# Designing a minibinder for a sigma-70 region 2 protein

The target is an RNA polymerase sigma-70 region 2 domain-containing protein from Sphingomonadaceae, possibly just one domain of it. Its site is mostly helical and mixes nonpolar side chains with charged ones, notably arginines.

Target sequence: MPAQSAQSALPPLPHLPQRLEVTARRFAAMPREDAESAIDLQVAVAIREWRVSDATFWQRVKFRSRMIRTATSHRSSTARKE

Starting binder, 92 residues: DPKYVYFAIIFLFNLGFLSVYIKKGGKVPSFLKKIIKEVKKAIKEEGDPEKVGKKVVEKYQKLSDEQLKEVKKVVDKAEDEYAKLMAELESQ

A model of the two together, with the target as the first chain:
């Protein structure tokens, strides 16, 4: 477990940025279609409940998960040079 | 109608991605370029997120189902291209 701190200066914010990253990594480990369908459902639920910040969070999760998949794919693509 | 509110929120979240996509030569239908320009102008002039959101909803309500599908496709591609760009920059 990494050390967590609530200070604004150096350590990552323990709740929002870490929660976003952990959540996005979990979804990036799933098949993309399944992951993005689940995320889109969460956005729709948040909007139905008028929770715009939650909808924004889930949109950010979706975007970050795509970044993570791309980074993983680049590592695999680099290794395939033969 | 919650459908159009959903589309408006997705559009606004992706507005920056769409702008970058256009600058990099991405193909965007002219009707969507017009909507993007009008919404960016409204954001600058209004400042009130609720009023801007209502304007986006109104524009989406005028679109045909085919146009809505095309918007969804372009927005998805713009987000995907931007995610690739950001992933590359992060790895540097």

None of these binders has been made or assayed, so structures and outcomes alike are computed predictions. Each step mutates the template, meaning the best design so far, and is judged against it. All mutations are in the binder, as is any residue not identified as the target's.

## The contact faces of helices 1 and 4

Step 1. Do p.Tyr6Arg and p.Glu90Gly together improve complementarity with the target?

Result: No, predicted binding worsens greatly. In the template, Tyr6 in helix 1 rests against target Val43, Ala44 and Ile47, while Glu90 in helix 4 forms a salt bridge with target Arg64. The variant cannot be placed reliably. A charge on a nonpolar patch, the missing bridge, or both could be responsible.

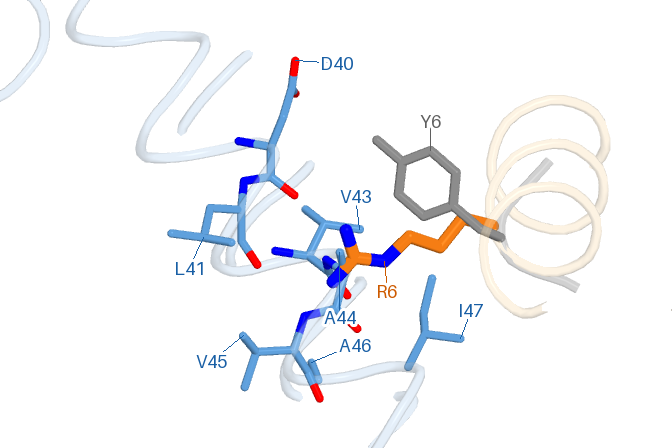
The p.Tyr6Arg mutation overlaid on the template's pose, with the old side chain gray, the new one orange, and target residues including Val43, Ala44 and Ile47 blue. The close-ups each come from a single predicted structure, whose polar contacts are dashed; the text follows the consensus of the predictions, so the two can differ.

Step 2. After p.Phe13Ser, does the binder attach better?

Result: No, it is predicted to attach far less well. Phe13 in helix 1 lies against target Gln59 and Arg60, and with serine no dependable pose emerges. These polar target residues have hydrocarbon stems, which a broad ring probably covers better than a small hydroxyl side chain.

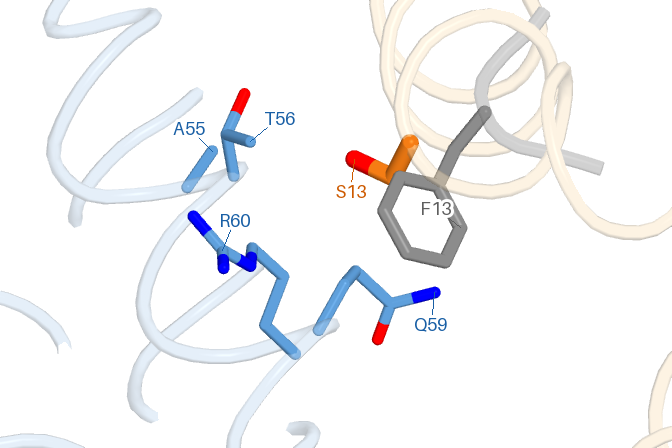
The p.Phe13Ser mutation beside target Ala55, Thr56, Gln59 and Arg60.

Step 3. Does p.Ala83Val leave binding intact?

Result: No, it severely impairs modelled binding. Ala83 in helix 4 sits against target Phe63 and Arg66, whereas the valine variant has no clear placement. The space may fit only a methyl group, and branched valine also suits helices less well.

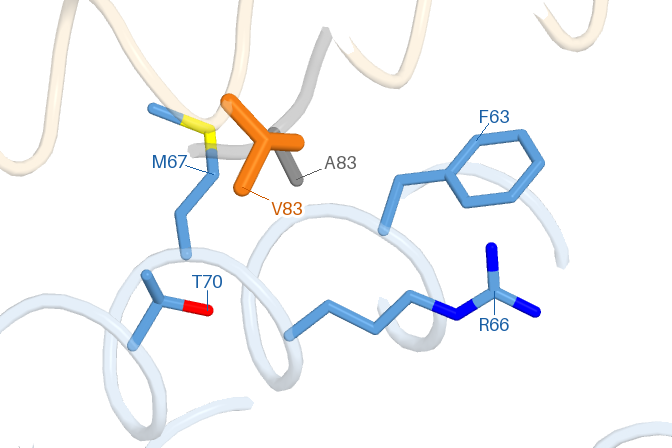
The p.Ala83Val mutation with target Phe63, Arg66, Met67 and Thr70.

Step 4. Does p.Glu90Ala improve the fit at the interface?

Result: No, computed binding is much worse. Alanine cannot keep the salt bridge to target Arg64, and the pose becomes uncertain. Since alanine favors helices, the lost charge pair is the likelier cause. Losing Glu90 may therefore have been enough to explain step 1.

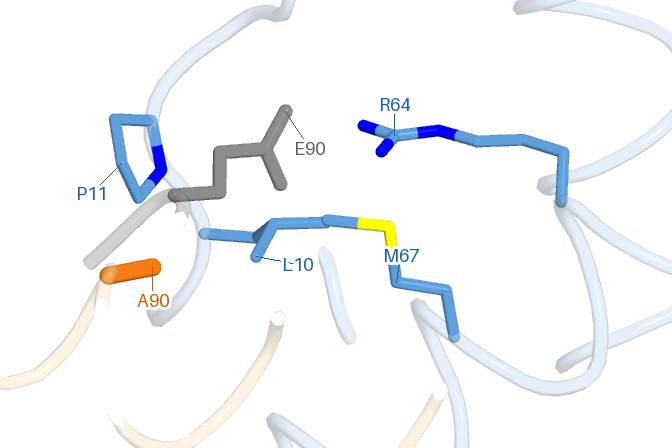
The p.Glu90Ala mutation near target Arg64 and Met67.

Step 5. With p.Ile9Phe, does the binder hold the target better?

Result: Yes, it is predicted to hold better. Ile9 in helix 1 contacts only target Ile47, while phenylalanine also reaches target Val43, Ala55 and Gln59. The larger ring appears to span a mostly nonpolar patch. Phe9 enters the template.

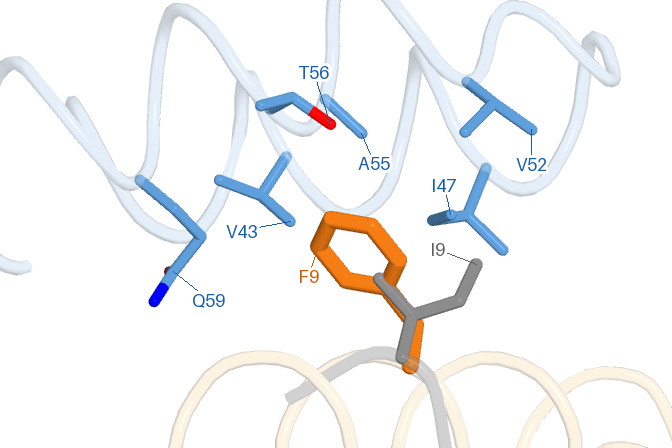
The p.Ile9Phe mutation among target Val43, Ile47, Ala55 and Gln59.

Step 6. Is binding preserved after p.Phe9Leu and p.Glu90Leu?

Result: No, predicted binding falls sharply. The variant lacks both the ring at position 9 and the charge that pairs with target Arg64, and it finds no convincing pose. Step 4 suggests that losing Glu90 could suffice, so the cost of Leu9 is unclear here.

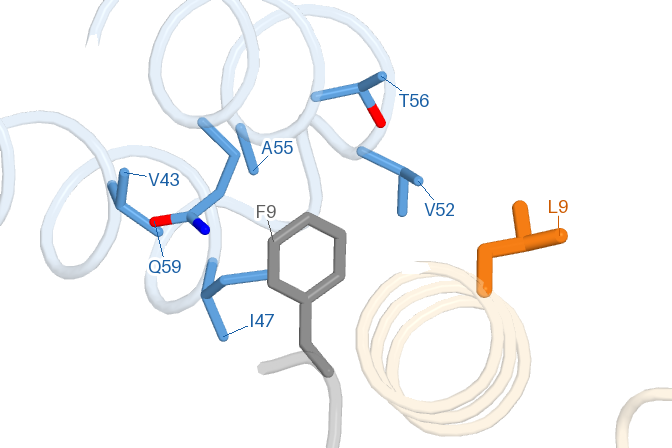
The p.Phe9Leu mutation overlaid on the template's pose, near target Val43, Ile47, Ala55 and Gln59.

## Along helix 4

Step 7. Do p.Glu79Gln and p.Glu88His improve complementarity?

Result: Yes, modelled binding improves. Gln79 keeps the glutamate's contact with target Phe63 and adds a hydrogen bond to target Arg66. Position 88 only grazes target His74, before and after. The new bond is a plausible explanation, but neither mutation is tested alone. Both join the template.

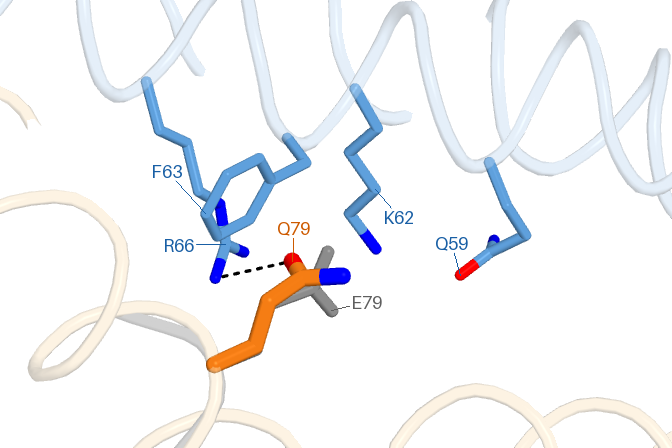
The p.Glu79Gln mutation with target Lys62, Phe63 and Arg66.

Step 8. Does the binder attach better after p.Ala87Glu?

Result: No, it is expected to attach much less well. Ala87 nestles against target Met67 and Thr70, and the variant has no trustworthy pose. Glutamate probably brings too much bulk and charge into a close contact.

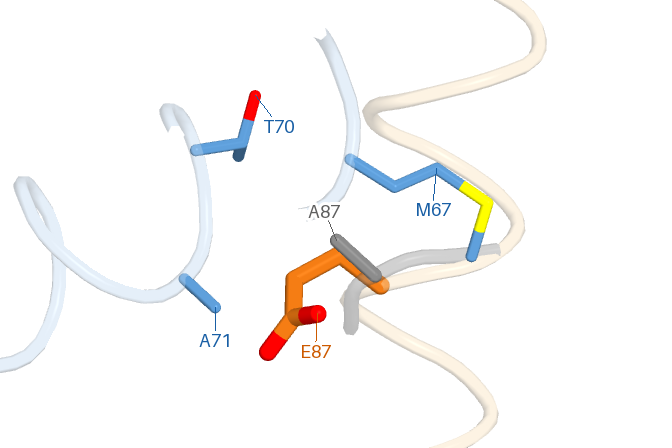
The p.Ala87Glu mutation facing target Met67, Thr70 and Ala71.

Step 9. Do p.Gly26Lys and p.Gln79Gly leave binding intact?

Result: No, they greatly impair predicted binding. Loop position 26 has no stable target contact in either form. Gly79 loses the hydrogen bond to target Arg66 and scarcely reaches target Phe63, which trades contacts with binder Tyr82 and Ala83 for binder Phe13 and Asn14. Glycine may loosen helix 4, although the loop mutation could also disturb the fold.

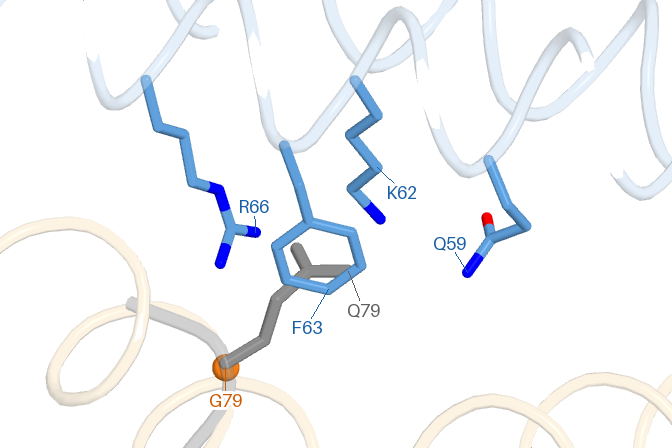
The p.Gln79Gly mutation beside target Lys62, Phe63 and Arg66.

## Helix 3, behind the contact face

Step 10. Does p.Tyr60Phe improve the match with the target?

Result: Yes, computed binding improves. Neither residue at binder position 60 makes lasting contact with the target, so direct contacts do not explain this. Elsewhere, Phe9 reaches target Thr56, Asn14 hydrogen-bonds to target Gln59, and Lys72 forms a salt bridge with target Asp40. Asp76 is also no longer close to the like charge of target Glu36.

In exchange, Tyr6 stops packing against target Ile47, as does Ile10 against target Gln59. Removing the hydroxyl may subtly change how the binder's helices settle. Phe60 is carried forward.

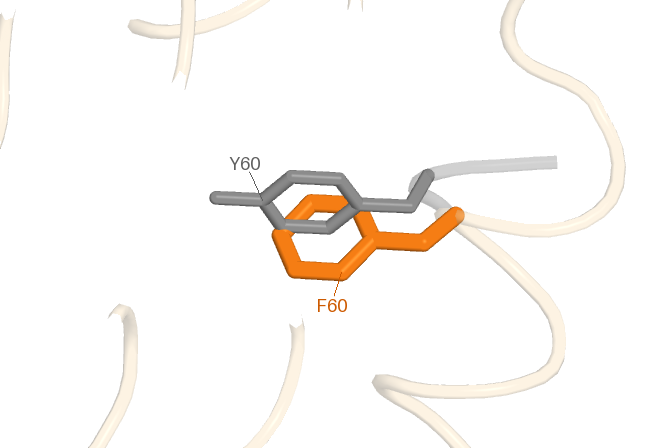
The p.Tyr60Phe mutation, with no target residue near enough to draw.

## Side chains across helices 1 and 4

Step 11. Does the binder attach better with p.Phe9Val?

Result: No, predicted attachment is far weaker. Phe9 spans target Val43, Ile47, Ala55, Thr56 and Gln59, of which valine keeps only Ile47. Binder Phe13 picks up target Thr56, but Asn14 loses its bond to target Gln59. Valine seems too short for this patch.

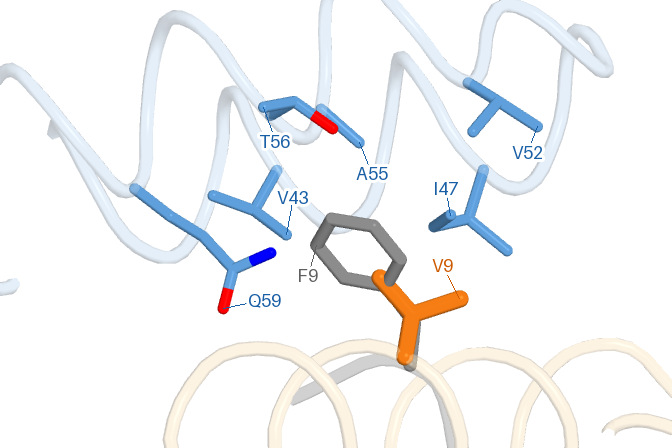
The p.Phe9Val mutation among target Val43, Ile47, Ala55, Thr56 and Gln59.

Step 12. Does p.Phe9Ile, restoring the starting residue, leave binding intact?

Result: No, modelled binding suffers badly. Isoleucine also reaches only target Ile47. Tyr6 regains contact with that residue, but Asn14 loses its hydrogen bond and Asp80 no longer packs against target Arg66. As in step 5, hydrophobicity apparently cannot substitute for the ring's reach.

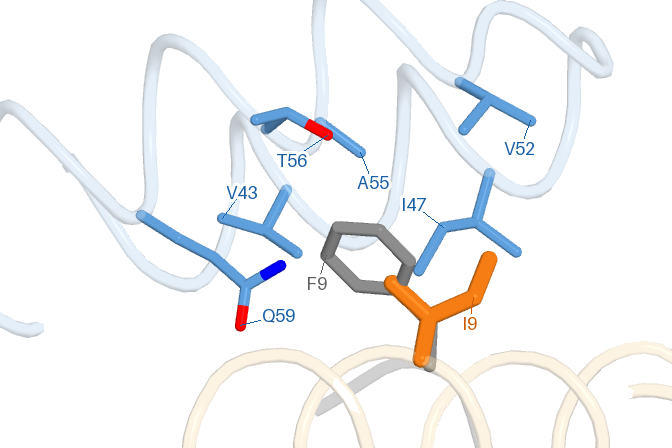
The p.Phe9Ile mutation with target Val43, Ile47, Ala55, Thr56 and Gln59.

Step 13. Do p.Ile10Thr and p.Gln79Leu improve complementarity?

Result: No, predicted binding worsens greatly. Position 10 in helix 1 only brushes the target either way. Leu79 lies against target Lys62, Phe63 and Arg66, but its side chain cannot hydrogen-bond. The contacts gained in step 10 also disappear. This fits a preference for a polar group at position 79, though Thr10 could instead be unsettling helix 1.

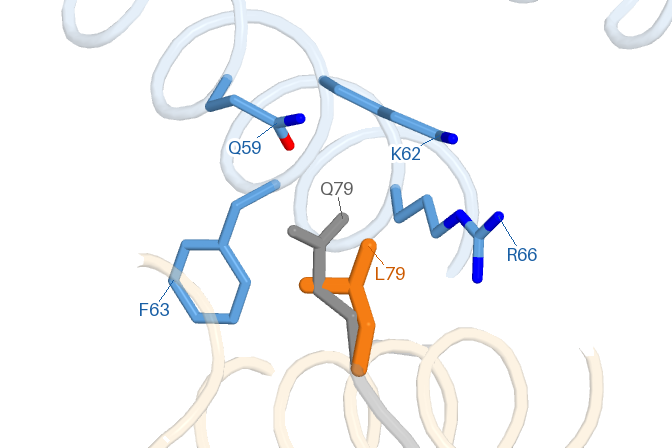
The p.Gln79Leu mutation near target Lys62, Phe63 and Arg66.

Step 14. After p.Tyr6Ile, does the binder hold on better?

Result: No, it is predicted to hold less well. Tyr6 covers target Val43 and Ala44, while isoleucine shifts to target Ala44 and Ile47. Asn14 loses its bond to target Gln59, and Lys72 its bridge to target Asp40. The tyrosine may help seat the binder so that these polar pairs can form.

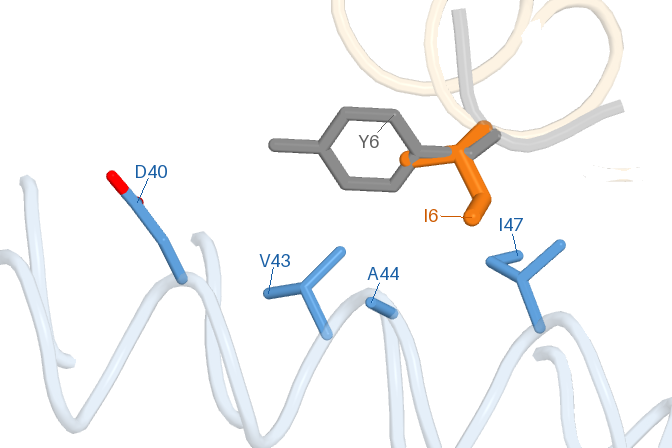
The p.Tyr6Ile mutation beside target Asp40, Val43, Ala44 and Ile47.

Step 15. Is binding preserved with p.Phe9Leu and p.Met86Ala?

Result: No, computed binding drops steeply. Leu9 retains only target Ile47, and the Asn14 hydrogen bond is lost. In helix 4, Ala86 keeps the methionine's contact with target Met67 but not with target Phe63. Leucine's contacts resemble those of valine and isoleucine, yet either mutation may contribute to the drop.

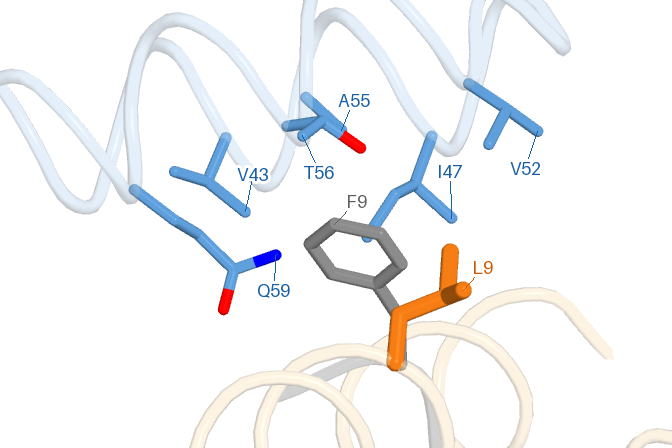
The p.Phe9Leu mutation among target Val43, Ile47, Ala55, Thr56 and Gln59.

Step 16. Does p.Ser91Thr improve the fit?

Result: No, predicted binding is essentially unchanged. Ser91, at the end of helix 4, has no consistent target contact. Threonine just brushes target His74, and Glu90 gains a contact with target Met67. These peripheral additions seem to matter little, and the template keeps serine.

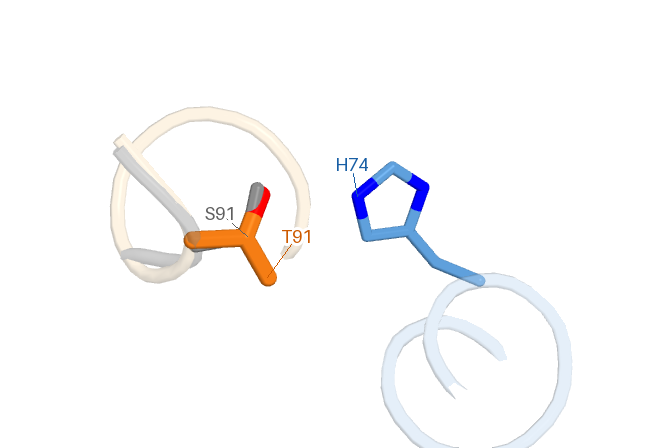
The p.Ser91Thr mutation near target His74.

## The whole interface

The best design is the template from step 10, carrying p.Ile9Phe, p.Tyr60Phe, p.Glu79Gln and p.Glu88His. It is predicted to bind far better than the starting binder, and its interface is modelled with confidence.

Its sequence: DPKYVYFAFIFLFNLGFLSVYIKKGGKVPSFLKKIIKEVKKAIKEEGDPEKVGKKVVEKFQKLSDEQLKEVKKVVDKAQDEYAKLMAHLESQ

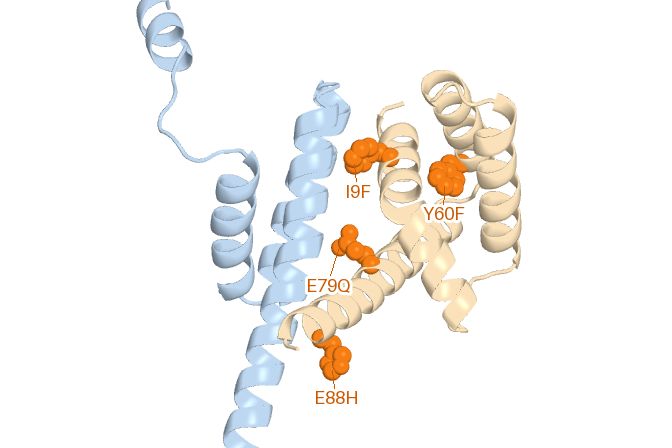
The whole final complex, with the target pale blue, the binder pale orange, and side chains that differ from the start as orange spheres.

On helix 1, the predictions favor aromatic side chains: Tyr6 over target Val43 and Ala44, Phe9 reaching from target Ile47 to Gln59, and Phe13 along target Gln59 and Arg60. Away from the interface, they prefer phenylalanine to tyrosine at binder position 60.

On helix 4, they favor small alanines at positions 83 and 87 and an acidic Glu90 opposite target Arg64. Gln79, bonded to target Arg66, and Met86, against target Phe63 and Met67, also look worth keeping, though the evidence comes only from paired mutations. The modelled interface further includes Phe17 and Tyr82 on target Phe63, and salt bridges from Lys72, Asp76 and Asp80, none of them probed by mutation.

The predictions argue against aliphatic replacements for the rings at positions 6 and 9, a small polar residue at 13, added bulk at 83, bulk with charge at 87, and loss of the negative charge at 90.